User: The target is an acyl carrier protein from Streptomyces: MSNAQVTGLEQQIQAVLVSAIADDLEVDPQTIDQDARFTDLGLDSAGLIAVSAQVSEELGHEVGTEEFFEHVSVTELARHLAGRTP

The starting antibody Fv, numbered sequentially along each chain: VH: QVQLQQSGPELVRPGVSVKISCKGSGYSSANVYLHWVKQSHAESLEWIGVIQLSDGDTNYNQKFKDKATMTVDISSSTAYLELARLTSEDSAIYYCARNYLLTQALGYWGQGTLVTVSS VL: DIVMTQTPKFLLVSAGDKVTITCKASQSIGNYLTWYQQKPGQSPKLLIYYASNRQTGVPDRFTGSGYGTDFTFTISTVQAEDLAVYFCQQHYDDTWTFGGGTKVEIK

Backbone model:
Amino acid sequence: MSNAQVTGLEQQIQAVLVSAIADDLEVDPQTIDQDARFTDLGLDSAGLIAVSAQVSEELGHEVGTEEFFEHVSVTELARHLAGRTP
Amino acid sequence: QVQLQQSGPELVRPGVSVKISCKGSGYSSANVYLHWVKQSHAESLEWIGVIQLSDGDTNYNQKFKDKATMTVDISSSTAYLELARLTSEDSAIYYCARNYLLTQALGYWGQGTLVTVSS
Amino acid sequence: DIVMTQTPKFLLVSAGDKVTITCKASQSIGNYLTWYQQKPGQSPKLLIYYASNRQTGVPDRFTGSGYGTDFTFTISTVQAEDLAVYFCQQHYDDTWTFGGGTKVEIK
């Protein structure tokens, strides 16, 4: 499956991040500005912890809250995670 | 919590078809890949294929292309595996499993559905 | 298809022993190899992803290594609860394949 069906991995990770943020904020995922800083989207500390946990579970690899401070938007973090394949 | 609940055991005659189900719960994302795996005995796992739950797109192991049909009911988050023209070689436990997006590892497994084809 | 040759097929060991299981791929698969444990009457459980990474909650006595064609799975100090069949599985190409399994029994 690595060669066949993981097209647009960065885009799929973006969708995971957007869905987790939208669930926490209780908003329509389409309203999430993917280039905005996570703190500007209205996520508080508890929200970041919850989003980090949900994203880690969906990806199968731990994404700590520190990564959200190092890659401050959906676009930036998804690009980073997609480039981290072993 | 992601959970996969499969339909109950099937005892069928040769030559008929069987359709088994796998219902997921606890999903938070539309990007879900669901796999079907055949276990003929304790040391034999075979990958049948994968279906994307959001659109029903499939990729089959060529060995199973004429035997198995994977479908999804998107509204109920239920996947189906239909096995055609059953023979004794189709007797097995059939698992559904979901992979993690980044690692592609099968982290969530259904409890298995026993299919027994009586001669 | 990529053939995964898993050895040995069977191990009878004492608690505290080191268990070593190998998988050999018929062509290079990089590190696209996963290890599963299946206890009697249970579904398979993910232990190791990408050849060497322990899944969350897996005890550190379980380790994996390898790259390319030759892969090793080790239980450093086997415990009674580790009685299971162990499988390797490649996800490098479009058709995923499993090794033939290794049954580990504790005497």

The effects discussed come from a structure prediction model, and neither structures nor outcomes have been measured.

What happens with N to A at VH position 59 and Q to H at VL position 55?

Expert: The pair is predicted to bind better and becomes the parent sequence. VH N59 only grazes target Q5, as VL Q55 does target G60. Neither replacement makes steady contact, so the gain is unexplained.

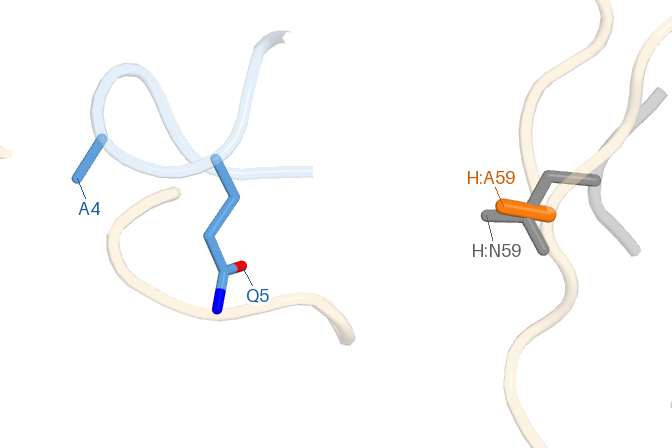
N to A at VH position 59 near target A4 and Q5, with the old side chain gray, the new orange and the target blue. In every panel, a dashed line is a polar contact in that particular model; the discussion ignores those that don't recur across predictions.

User: What about N to D at VL position 31 and D to N at VL position 93?

Expert: The calculation is indifferent, so the parent sequence stays. Position 31 loses its hold on target P86, and VL positions 93 and 94 lose backbone hydrogen bonds to target M1. These contacts at the target's ends appear dispensable.

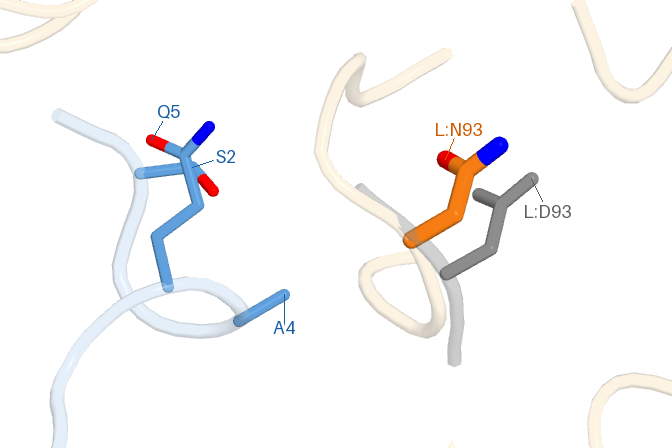
D to N at VL position 93, with target S2, A4 and Q5.

User: And Y to R at VH position 100?

Expert: It is predicted to bind worse. This CDR-H3 tyrosine lies against target E57, L59 and G60. Arginine gains a salt bridge and backbone hydrogen bond with E57 but leaves L59. The VH R98 salt bridge to target E58 and two other hydrogen bonds also go, suggesting that the new charge pairing cannot replace the ring's fit.

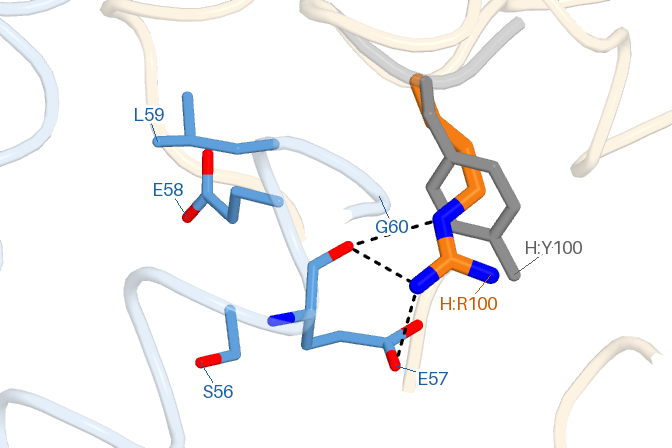
Y to R at VH position 100, with target S56 through G60.

User: How do L to F at VH position 101 and T to A at VH position 103 fare?

Expert: They are predicted to be severely damaging, leaving no reliable binding pose. In the parent sequence, L101 nestles among target L9, Q12, I13 and L59, while T103 rests on target G60. Phenylalanine may be too bulky, though either mutation could be responsible.

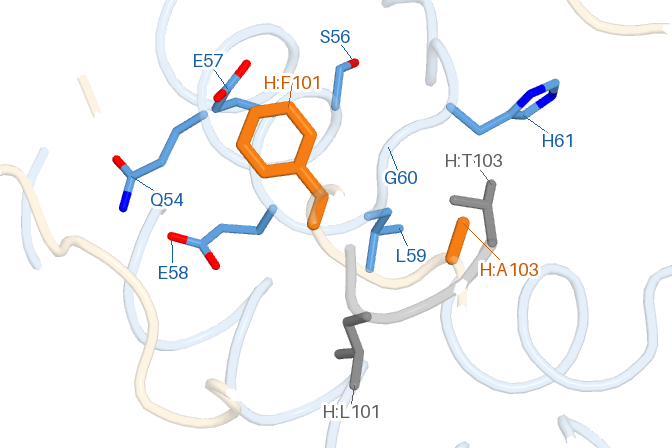
Both mutations, at VH positions 101 and 103, overlaid on the parent pose near target E57 through H61.

User: What does Y to S at VL position 32 do?

Expert: The calculation disfavors it. Tyrosine only brushes target N3, and serine makes no steady contact. VH R98 again loses its salt bridge, so the ring may support the interface indirectly.

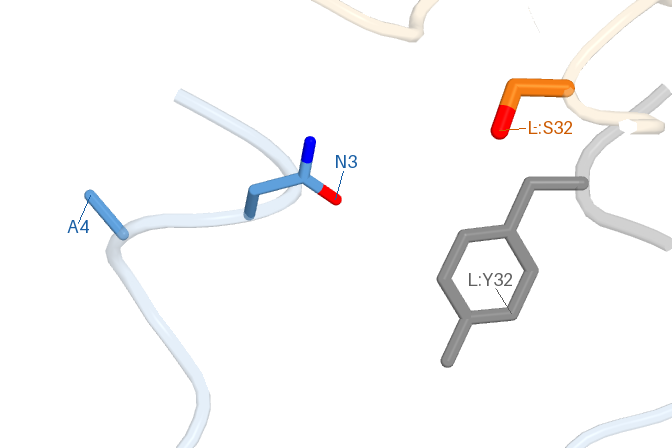
Y to S at VL position 32, with target N3 and A4.

User: And Y to D at VH position 33?

Expert: Predicted binding is worse. Tyrosine contacts target M1 and Q12 and hydrogen-bonds to Q12. Aspartate keeps none of this, probably because it is too short.

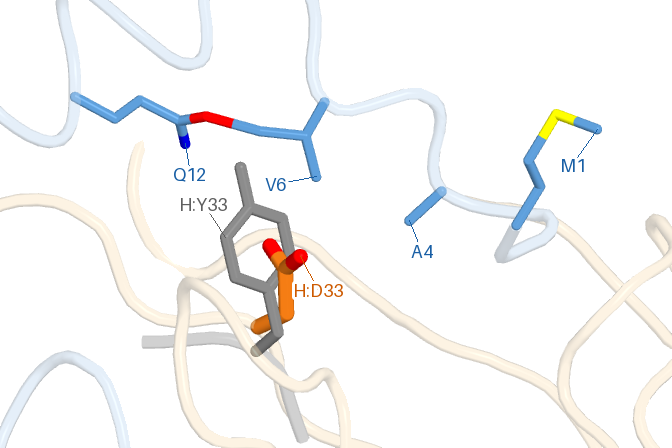
Y to D at VH position 33, with target M1, A4, V6 and Q12.

User: What about Y to I at VH position 100 with Y to E at VH position 108?

Expert: This variant is strongly disfavored by the calculation, which cannot place it with confidence. Both tyrosines contact target E57, Y108 through a hydrogen bond. Glutamate could repel that acidic residue, and isoleucine lacks a flat ring, but their effects cannot be separated.

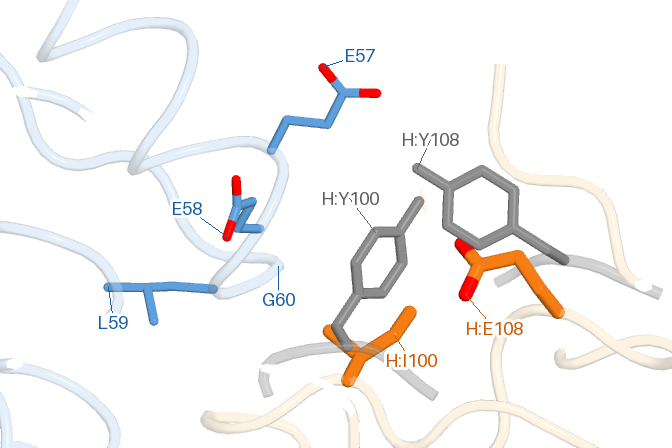
Y to I at VH position 100 and Y to E at 108, with target E57 through G60.

User: How about L to I at VH position 101 and Y to L at VL position 50?

Expert: Together they are predicted to bind worse. Isoleucine keeps target Q12, L59 and the backbone bond to E58, but misses L9 and I13, perhaps because it branches closer to the backbone. VL position 50 loses target N3 and P86, so either mutation may contribute.

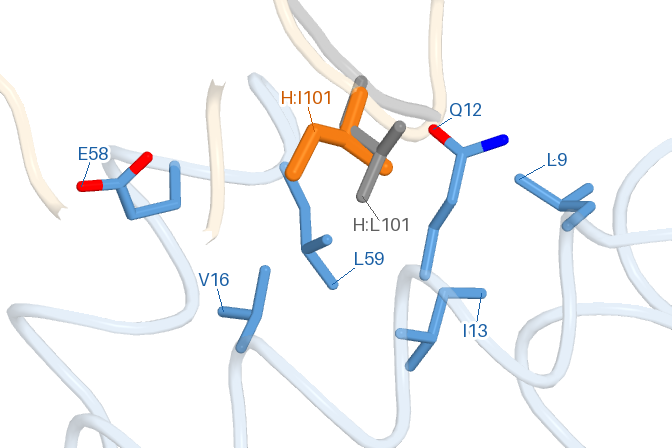
L to I at VH position 101, with target L9, Q12, I13 and L59.

User: And N to D at VL position 53 with W to L at VL position 96?

Expert: The combination is predicted to be damaging. Position 53 skims target H61 either way. W96 lies against target M1 and hydrogen-bonds to its backbone, whereas leucine does neither. That loss is a plausible cause, though VH R98 also loses its salt bridge.

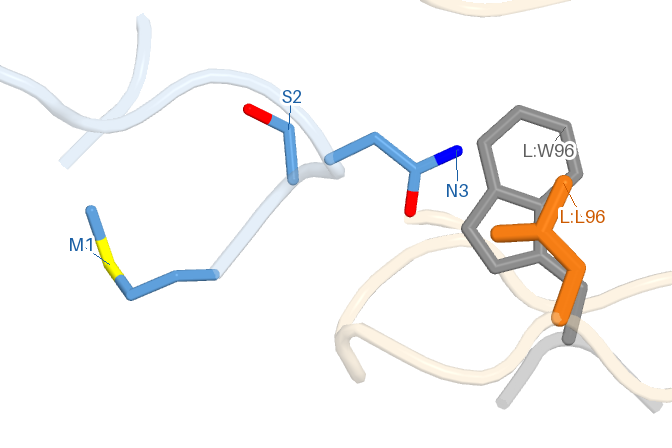
W to L at VL position 96, with target M1, S2 and N3.

User: What comes of N to Y at VH position 31 and H to N at VH position 35?

Expert: The calculation favors this variant, making it the parent sequence. Asparagine 31 touches only target Q12, while tyrosine also reaches A15 on the same helix. Position 35 has no steady contact before or after. Wider coverage may help, although the tyrosine is not tested alone.

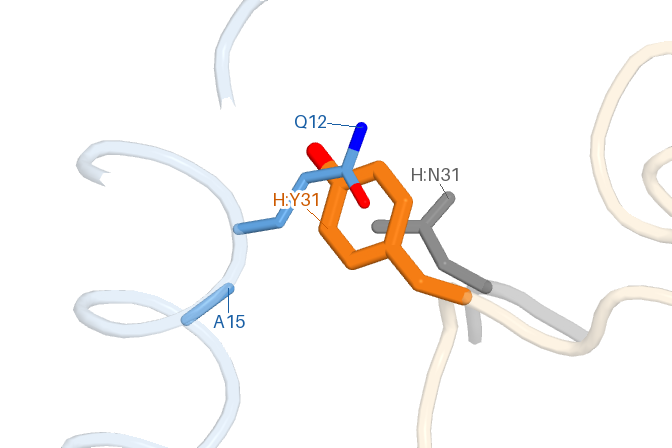
N to Y at VH position 31, with target Q12 and A15.

User: What about Q to L at VH position 52 and S to K at VH position 54?

Expert: These are predicted to be advantageous and are carried forward. Neither CDR-H2 position steadily touches the target in either form, so contacts offer no explanation.

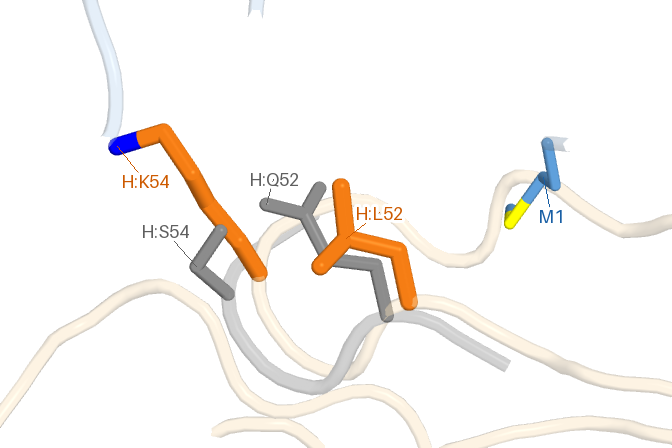
Q to L at VH position 52 and S to K at 54, with target M1.

User: And Y to W at VH position 33 with A to N at VH position 59?

Expert: They are predicted to be tolerated without gain, leaving the parent sequence unchanged. Tryptophan keeps the hydrogen bond to target Q12 while its packing shifts to Q5, and N59 touches target A4. Position 33 seems to accept another large aromatic that donates a hydrogen bond.

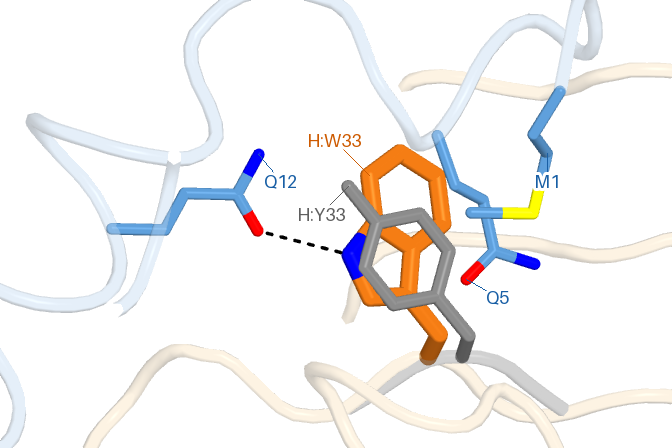
Y to W at VH position 33, with target M1, Q5 and Q12.

User: How do V to L at VH position 32 and Y to F at VH position 100 fare?

Expert: Worse binding is predicted. Position 32 stays off the target, while phenylalanine keeps target L59 and G60 but loses E57. The VH R98 salt bridge disappears too. Either the missing hydroxyl or the larger leucine could unsettle the loops.

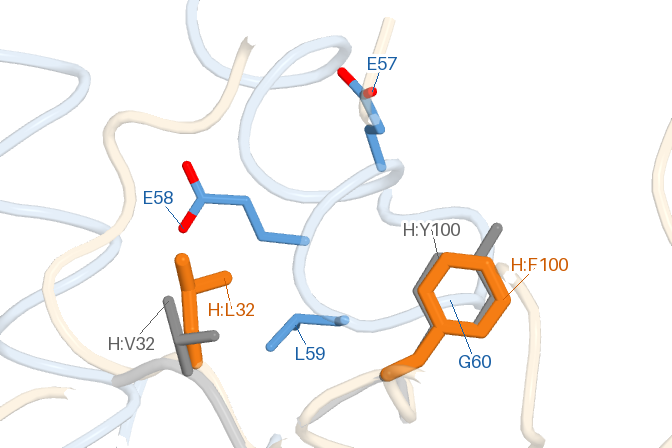
Y to F at VH position 100 and V to L at 32, with target E57 through G60.

User: What does V to F at VH position 50 do?

Expert: It is predicted to bind better and joins the parent sequence. Valine makes no steady contact, whereas phenylalanine reaches target A4 and Q5, apparently filling spare room. VL Y32 also gains target M1, and VL D94 hydrogen-bonds to the backbone of target A4.

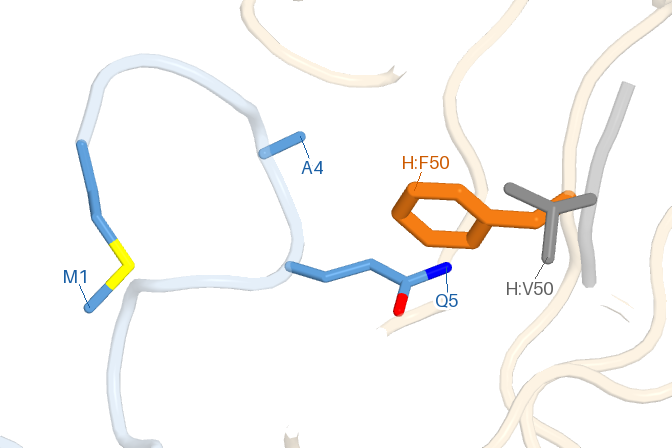
V to F at VH position 50, with target M1, A4 and Q5.

User: And L to P at VH position 53 with Y to F at VH position 100?

Expert: The pair is predicted to bind far worse. Position 53 has no steady contact either way, and this time phenylalanine keeps all the tyrosine's target partners. VL H91 and D94 lose hydrogen bonds to target N3 and A4, respectively. Proline may distort CDR-H2, but its role is not isolated.

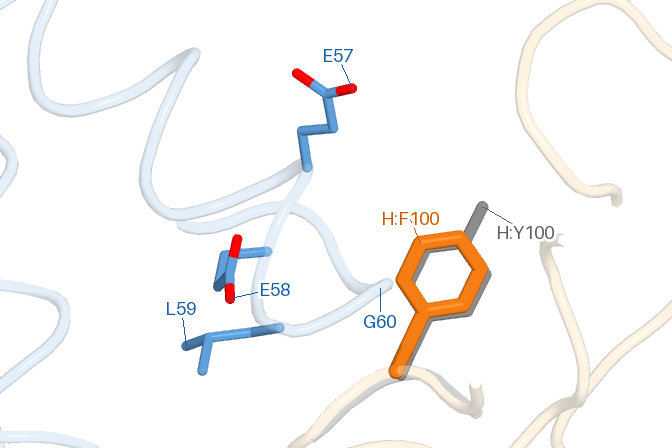
Y to F at VH position 100, with target E57 through G60.

User: Which design comes out best, and what does this target want?

Expert: The best carries VH Y31, N35, F50, L52, K54 and A59 with VL H55, and is predicted to bind far better than the start: VH: QVQLQQSGPELVRPGVSVKISCKGSGYSSAYVYLNWVKQSHAESLEWIGFILLKDGDTAYNQKFKDKATMTVDISSSTAYLELARLTSEDSAIYYCARNYLLTQALGYWGQGTLVTVSS VL: DIVMTQTPKFLLVSAGDKVTITCKASQSIGNYLTWYQQKPGQSPKLLIYYASNRHTGVPDRFTGSGYGTDFTFTISTVQAEDLAVYFCQQHYDDTWTFGGGTKVEIK

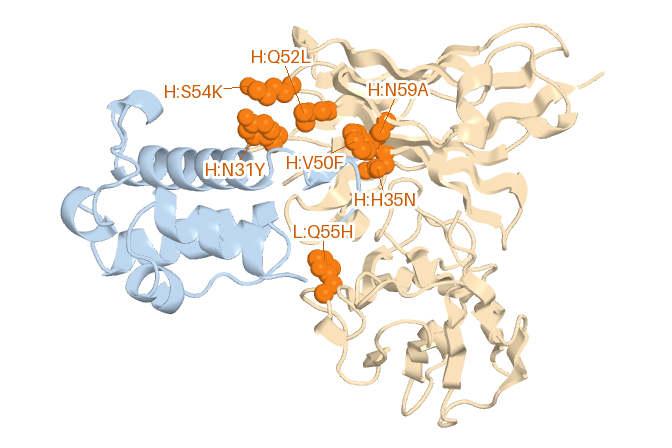
The final complex, with the target pale blue, the binder pale orange and mutated side chains as orange spheres.

The predictions favor a CDR-H3 whose backbone at VH positions 101 to 103 hydrogen-bonds to target E58 and L59, with leucine at 101 against target L9, Q12 and L59. Around it, they favor VH Y100 and Y108 at target E57, and VH R98 paired with target E58.

Along the target's first helix, aromatics are preferred: tyrosine at VH 31, tyrosine or tryptophan at VH 33, and phenylalanine at VH 50. VL Y32 and W96 are worth keeping near the target's N-terminus.

The calculations argue against shrinking these aromatics or introducing charge at VH 33 or 100. Every variant replacing VH Y100 or L101 is disfavored, though most carry a second mutation, and the same caveat applies to proline at VH 53 and glutamate at VH 108.